# Side-chain swaps in a minibinder against a Patescibacteria phosphoesterase

The target is a phosphoesterase from the Patescibacteria group.

Target sequence: MKIAIVSDTHDNIPNFKKVIDFLNKEKVDLMLHCGDICNQETIDEAVKSFKGEIKFVRGNGDYDLHNIPEKMEIELDNKKIAFIHYPDKARELAESKNSSRVSGQEYDLVFYGHTHRPWEEKVGNPSTGSGQVCRLVNPGELAGQRYKPCFALYDTKTDKLELKILEKI

Starting binder: QSEEERREYYELMRAIARQLLKDIPDSDDEELKRALRYLYNNPEKFTDEEKEELKKKLLKYYGDDLPYNVQILIYLFEN

Folding the sequences together gives this model.
């Protein structure tokens, strides 16, 4: 299953719509938004236009938006995924242990936003025989406020992340 | 830590990153990860020619199967 991860839209409806149109064409069924949508109109447009399911978490710019949790978790194809806006909280989730899981980590992936800059860090003990770690990932920003607009695609079956740059889609 | 020791550390990290331009190691070793992290945090310390040369070498080394952190680095060089 392919999952789109986006963040920090900051009411840039044209950029968000470009991504939604691309994801609809690619038949991506799930989008995770890591926060800072900043406008209810932007949410309403996304829900109306995206053919799949979209899930949002609250960023620092989302103080007046209704029914948006600070953190969400999903489990798909034996991947346990969390997403949250803030880097420090995302790191805490990525460091979380669970001895009941083969990996020893609570999550396989944690997605976050806020910094507007794409990033990946592997968290955990790579000395295990399996090499199991949590991937701590920022998809960049849709707003284009600080950097070139981008987002991530994650394939749960291959465990591969792809960085998508808006001007190239 | 003295200012001179800090400067020497950054020069060493820059030298390691430039060694990456000469030859990419065969593995996902810590030296490669440190060099990529230095480039991620200090893109302005490299010329456009150095960035383009590294991009060509990374594309040749990985082919069509780029790790996400390599994709990020190429993105930064194009911005």
């Amino acid at each position: 299953m392919k999952i789109a991860i986006v963040s920090d839209t900051h009411d840039n409806i044209p950029n968000f719509k470009k991504v939604i149109d691309f994801l609809n064409k690619e038949k991506v069924d799930l989008m995770l938004h890591c926060g800072d949508i900043c406008n209810q109109e932007t949410i309403d447009e996304a829900v109306k236009s995206f053919k799949g399911e979209i899930k949002f978490v609250r960023g620092n710019g989302d103080y007046d938006l209704h029914n948006i949790p600070e953190k969400m978790e999903i489990e798909l194809d034996n991947k346990k995924i969390a997403f949250i806006h803030y880097p420090d909280k995302a790191r805490e989730l990525a460091e979380s242990k669970n001895s009941s899981r083969v990996s020893g980590q609570e999550y396989d992936l944690v997605f976050y936003g806020h910094t507007h800059r794409p990033w990946e860090e592997k968290v955990g003990n790579p000395s295990t025989g399996s090499g199991q770690v949590c991937r701590l990932v920022n998809p960049g920003e849709l707003a284009g406020q600080r950097y070139k607009p981008c987002f991530a695609l994650y394939d749960t079956k291959t465990d591969k992340l792809e960085l998508k740059i808006l001007e190239k889609i | 830590q003295s200012e001179e020791e800090r400067r020497e550390y950054y020069e060493l990290m820059r030298a390691i990153a430039r060694q990456l331009l000469k030859d990419i190691p065969d593995s996902d070793d810590e030296e490669l990860k440190r060099a990529l992290r230095y480039l991620y945090n200090n893109p302005e310390k490299f010329t456009d020619e150095e960035k383009e040369e590294l991009k060509k070498k990374l594309l040749k080394y990985y082919g069509d199967d780029l790790p996400y952190n390599v994709q990020i680095l190429i993105y930064l060089f194009e911005n």

All structures and binding changes come from a model's prediction of each variant's interface, not from measurement.

## 1. Q71N+E78D

Consider Q71N+E78D, which is predicted to worsen binding. In the starting binder's helix 4, Q71 hydrogen-bonds to the backbone of target L161 and L163, while E78 makes a backbone hydrogen bond to target K148 and a salt bridge with K168. The variant cannot be placed reliably on the target. Each side chain loses one methylene, so lost reach is a plausible cause, though neither swap is isolated.

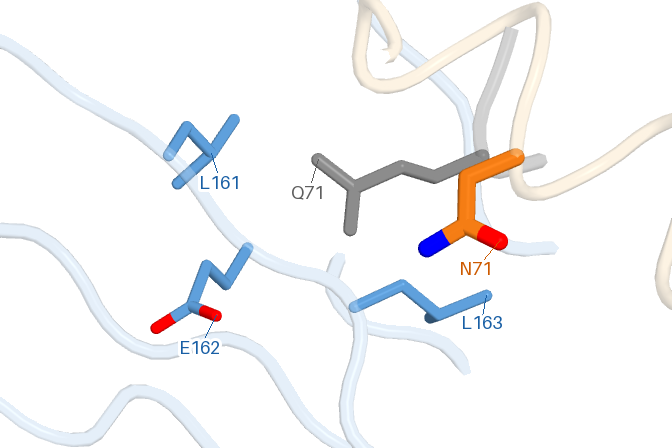
Q71N beside target L161, E162 and L163, with the old side chain in gray, the new one in orange and target residues in blue. Dashes in these pictures mark polar contacts in a single prediction; the text goes by what most predictions agree on, which may be fewer bonds.

## 2. Y75R+L76R

Predicted binding with Y75R+L76R worsens. In helix 4, binder Y75 lies against target P118, K148, C150, L163 and I165, and binder L76 against target R117. R75 keeps the L163 and I165 contacts but brings a positive charge near target K168, while R76 only grazes target Y147. Binder Y40 also loses hydrogen bonds to target R117 and P118. Charge repulsion and lost packing may both contribute.

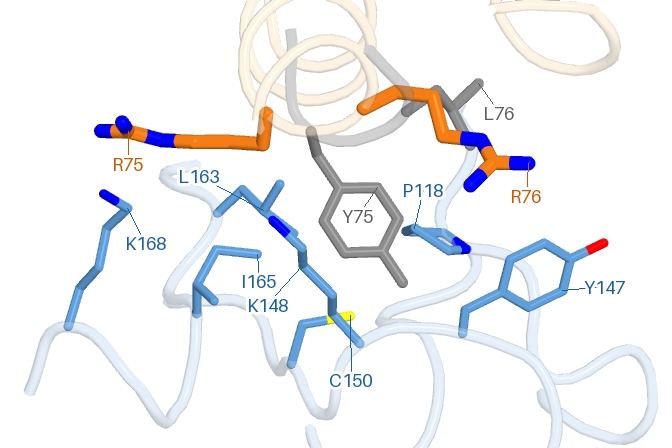
Y75R+L76R with target residues including Y147, L163, I165 and K168.

## 3. Y68N+Y75L

Variant Y68N+Y75L, modelled against the target, shows a large loss in affinity. Binder Y68, in helix 4, rests among target E120, V137, A152 and L161 to L163, and hydrogen-bonds to the N138 backbone. Removing both tyrosines probably costs packing, but no dependable complex emerges to show which swap matters more.

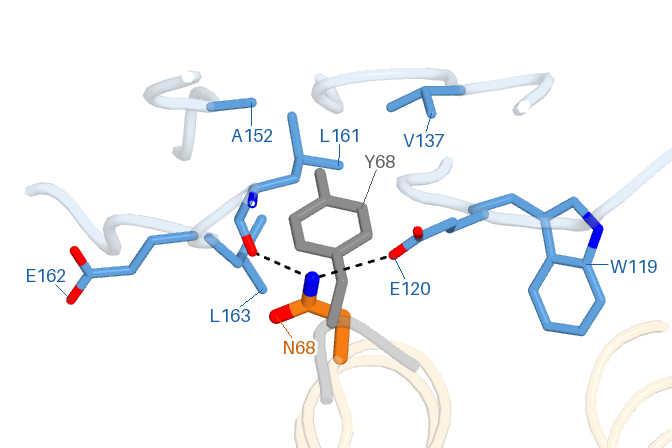
Y68N among target residues including E120, V137, A152 and L163.

## 4. Y75F

Consider Y75F, which is expected to leave binding about the same. Binder F75 keeps the tyrosine's packing and adds target Y147, but lacks the hydrogen bond to the backbone of target K148. The hydroxyl therefore appears dispensable. The swap is not kept.

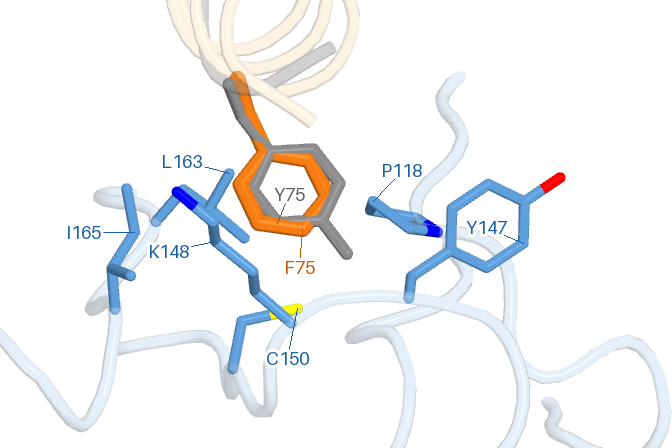
Y75F with target P118, Y147, K148, C150, L163 and I165.

## 5. Y68P+Y75F

Computed binding with Y68P+Y75F worsens, and the bound arrangement is uncertain. Because Y75F alone is neutral, Y68P is the likelier cause. Proline cannot match the tyrosine's reach toward target V137 and A152, and it restricts the binder's backbone.

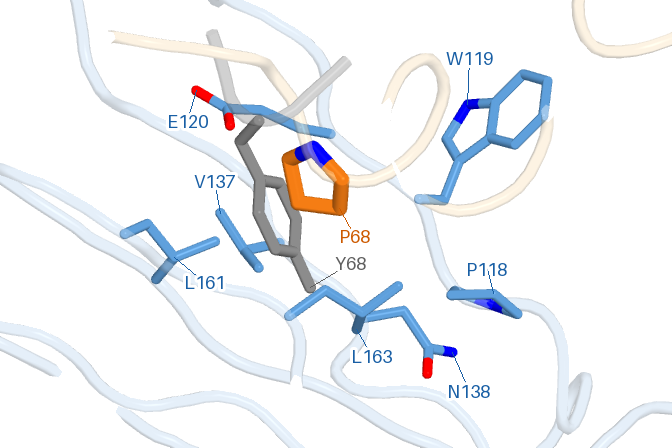
Y68P with target residues including W119, V137, N138 and L163.

## 6. Q71L

Variant Q71L gives a predicted loss in affinity. Leucine is similar to glutamine in size, but its side chain cannot hydrogen-bond to the backbone of target L161 and L163. No trustworthy pose is available, but this single swap suggests that the target strand needs a polar partner.

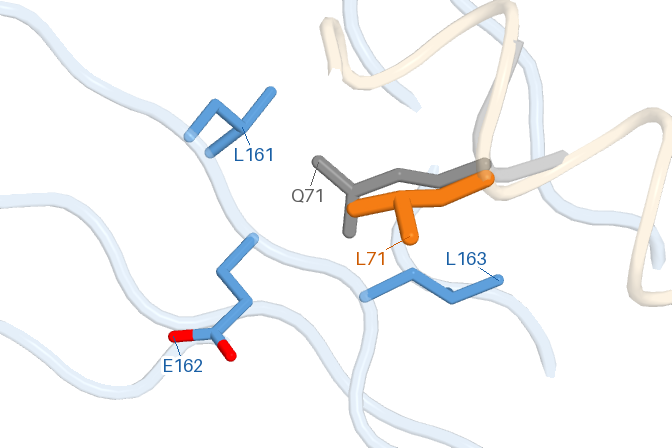
Q71L next to target L161, E162 and L163.

## 7. Q71L+I72E

Consider Q71L+I72E, which is predicted to weaken binding. Besides removing the glutamine's amide, it puts a charge where binder I72, in helix 4, meets the rings of target P118 and W119. The new contacts are unresolved. Q71L is already unfavorable alone, so the effect of I72E remains unknown.

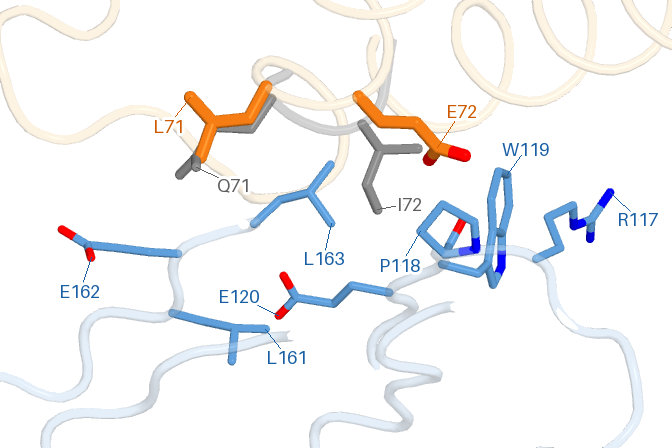
Q71L+I72E with target residues including P118, W119, L161 and L163.

## 8. Q71R

Modelled binding with Q71R worsens sharply, with no convincing placement of the binder. Glutamine's amide can both donate and accept hydrogen bonds at the backbone of target L161 and L163, whereas the longer arginine side chain only donates. With the asparagine and leucine variants, this suggests that both length and bonding pattern matter. The starting binder remains the best design so far.

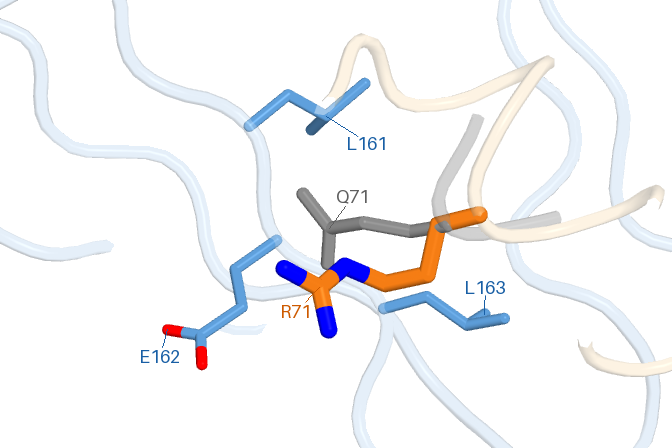
Q71R alongside target L161, E162 and L163.

## 9. Y75E

Variant Y75E, modelled against the target, shows a gain in affinity. Binder E75 gives up the ring's contacts with target P118 and C150, still touches L163 and I165, and forms salt bridges with K148 and K168. Elsewhere, binder R37 pairs with target E121, while binder E78 loses its hydrogen bond to target K148. Matching the two lysines with a negative charge plausibly explains the gain, consistent with neutral phenylalanine and the loss in the arginine variant. Y75E is carried forward.

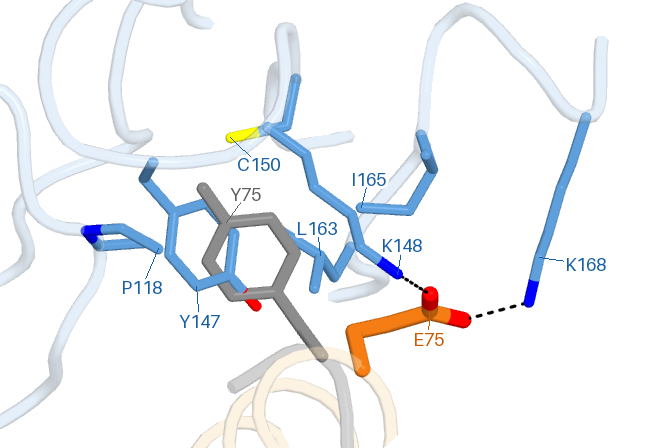
Y75E with target residues including K148, L163, I165 and K168.

## 10. D65E

Consider D65E, which leaves predicted binding essentially unchanged. This binder loop position forms a salt bridge with target K160 using either acid, perhaps because loop and lysine can adjust to the extra length. D65 stays.

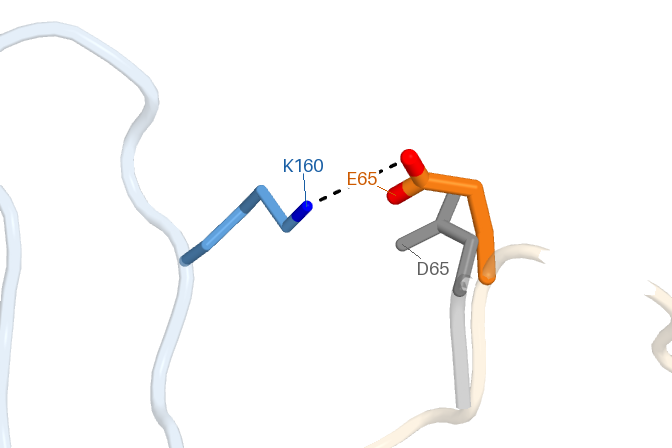
D65E beside target K160.

## 11. L76I

Computed binding with L76I holds. In the best design so far, binder L76 leans on target Y147, and the similarly hydrophobic isoleucine does too. Binder I72 loses contact with target Y147, and binder E75 with target L163, at no evident cost. The swap is not adopted.

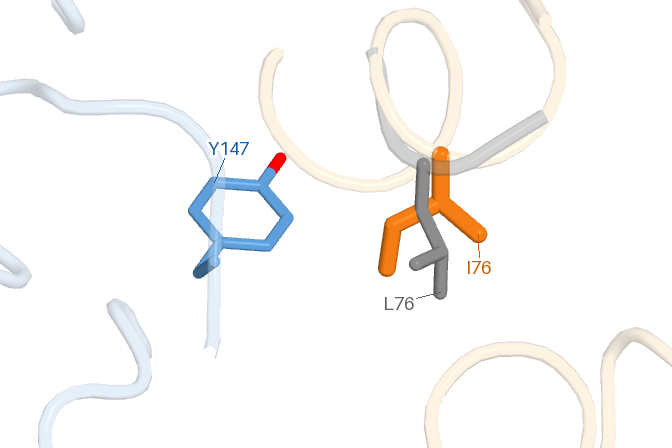
L76I beside target Y147.

## 12. L66Y+N69S

Variant L66Y+N69S yields no clear change in predicted affinity. Binder loop position 66 has no lasting target contact with either residue. In helix 4, S69 loses the contacts that N69 makes with target W119 and E120. The binder also shifts: its E8 and L12 engage target R146, R117 and W119, while its R37 and Y40 lose contacts. These changes may offset one another, and neither swap is kept.

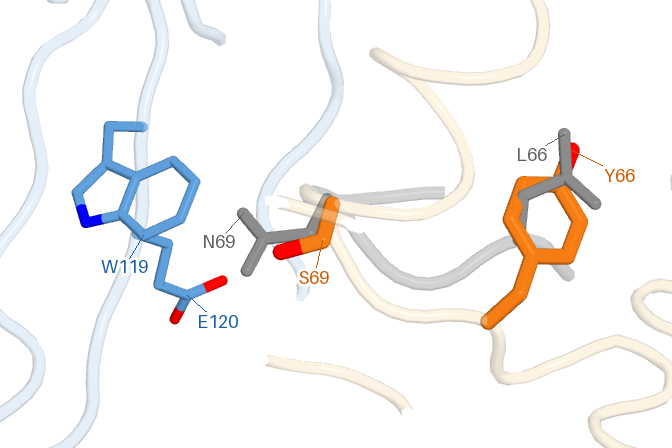
L66Y+N69S with target W119 and E120.

## 13. L12M+D23E

Consider L12M+D23E, which is predicted to improve binding greatly. Neither helix 1 position consistently touches the target beforehand. Afterward, binder M12 lies against target R117, P118 and Y147, while binder E23 still lacks a regular partner. Binder A15 and I16 now meet target W119, and binder E8 pairs with target R146, as binder R37 and Y40 lose contacts.

Flexible, nonpolar methionine may help seat helix 1 on this ring-rich patch, although no variant separates the two swaps. Both are carried forward.

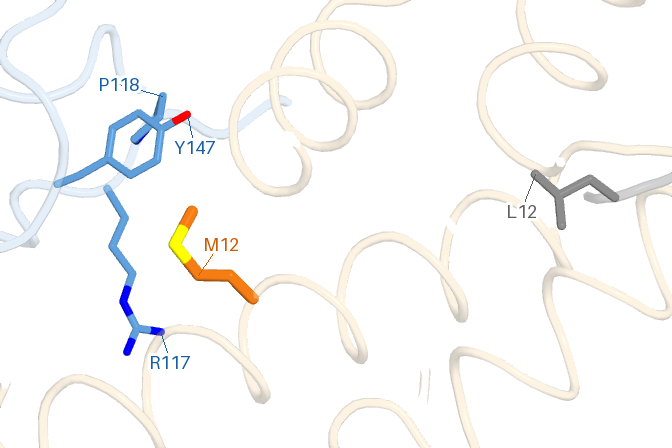
L12M with target R117, P118 and Y147, the old binder superimposed on the new pose.

## 14. D65N

Modelled binding with D65N holds. Binder D65 now only brushes target K160, and neutral N65 does the same, so the charge seems to contribute little in this pose. The best design so far is unchanged.

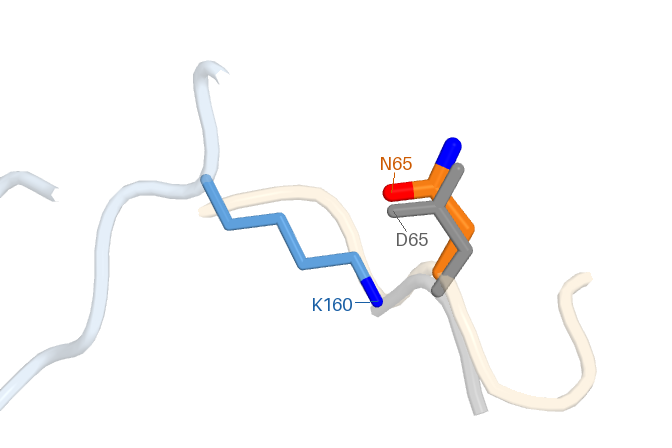
D65N near target K160.

## 15. D65N+Y68L+N69T+I72V

Variant D65N+Y68L+N69T+I72V produces a computed gain in affinity. Binder N65 settles against target K160. Binder L68 covers less of the target than tyrosine but keeps W119 and L163 and makes a backbone hydrogen bond to E120. Binder T69 retains packing with target W119 and E120 without the asparagine's hydrogen bond, and binder V72 touches target Y147 as well as P118.

In helix 1, Q19 trades a hydrogen bond to target E120 for contact with target E121, and E23 hydrogen-bonds to the backbone of target K122. Smaller side chains on helix 4 may let both helices fit better, but no single swap can be credited. All four are carried forward.

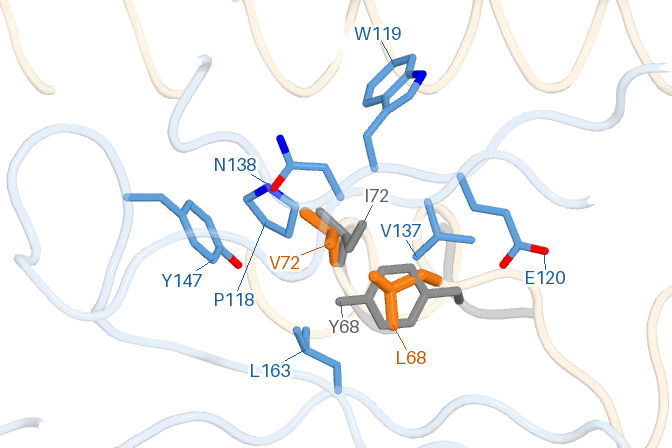
Y68L+I72V with target residues including P118, W119, E120, Y147 and L163.

## 16. E8R

Consider E8R, which is expected to have little effect on binding. In helix 1, binder E8 now has only a glancing contact with target R146, and R8 hydrogen-bonds to that residue's backbone. Binder M12 and N79 gain contacts, while binder V72 leaves target Y147. Tolerance of a charge reversal suggests a peripheral position. E8 stays.

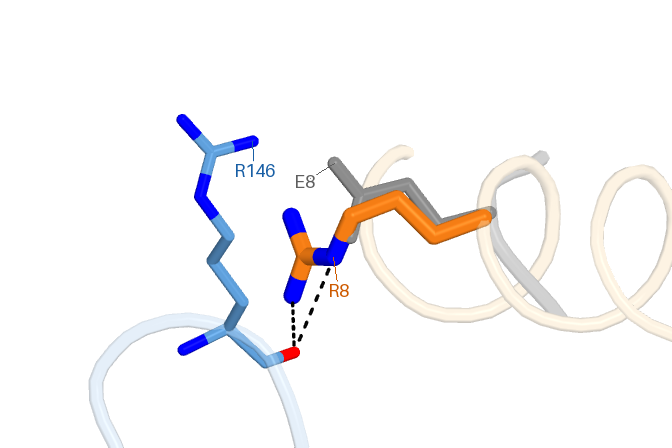
E8R near target R146.

## 17. E8F+L68P

Predicted binding with E8F+L68P worsens greatly, and no reliable complex is obtained. Binder E8 makes little contact, whereas binder L68 sits against target W119 and L163 and has a backbone hydrogen bond to E120. Proline, short and lacking a backbone NH, is the likelier cause, in line with the Y68P variant, though E8F is not tested alone. Both swaps are discarded.

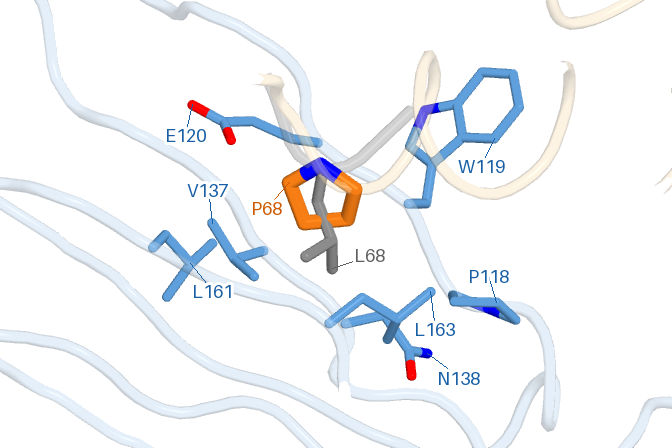
L68P with target residues including W119, E120 and L163.

## 18. E50D+K60R

Variant E50D+K60R, modelled against the target, shows about the same affinity. Both swaps preserve charge in binder helix 3, and neither position makes sustained target contact before or after, which probably explains the result. Neither is kept.

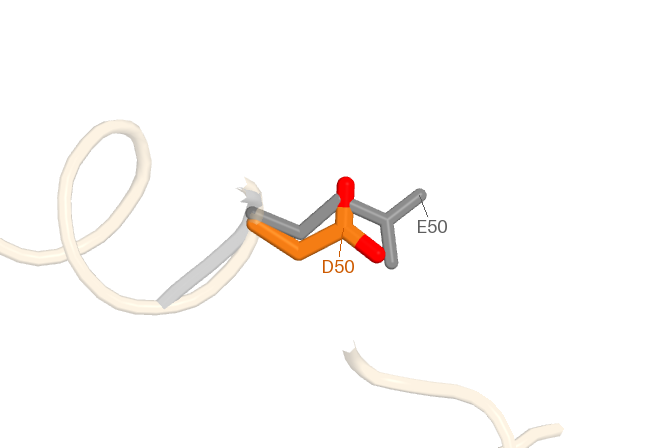
E50D, with no target residue close enough to be drawn.

## The final design and what the target favors

The best design overall is variant 15, which carries L12M+D23E+D65N+Y68L+N69T+I72V+Y75E. It is predicted to bind far better than the starting binder, with a confidently modelled interface.

Final binder: QSEEERREYYEMMRAIARQLLKEIPDSDDEELKRALRYLYNNPEKFTDEEKEELKKKLLKYYGDNLPLTVQVLIELFEN

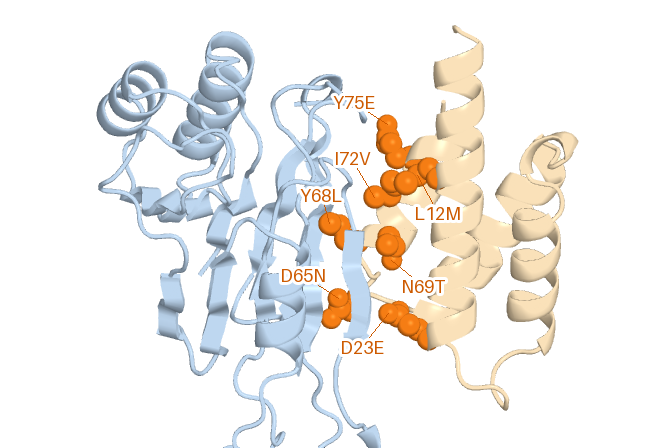
The whole final complex, with the target in pale blue, the binder in pale orange and side chains that differ from the start as orange spheres.

The predictions favor an interface carried by binder helices 1 and 4. On helix 4, they favor glutamine at 71 to hydrogen-bond with the backbone of target L161 and L163, and glutamates at 75 and 78 to meet the positive patch of target K148 and K168. Modest, uncharged side chains at 68, 69 and 72 (leucine, threonine and valine, supported only as a group with N65) cover target P118, W119, Y147 and L163.

On helix 1, the favored arrangement places nonpolar M12, A15 and I16 over target R117 to W119, with polar Q19 and E23 reaching target E121 and K122. Binder positions 8, 65 and 76 tolerate the single swaps tried there.

The predictions argue most directly against replacing binder Q71. From combined swaps, they also disfavor proline at 68, asparagine at 68 together with leucine at 75, and arginines at 75 and 76 beside the target's lysines.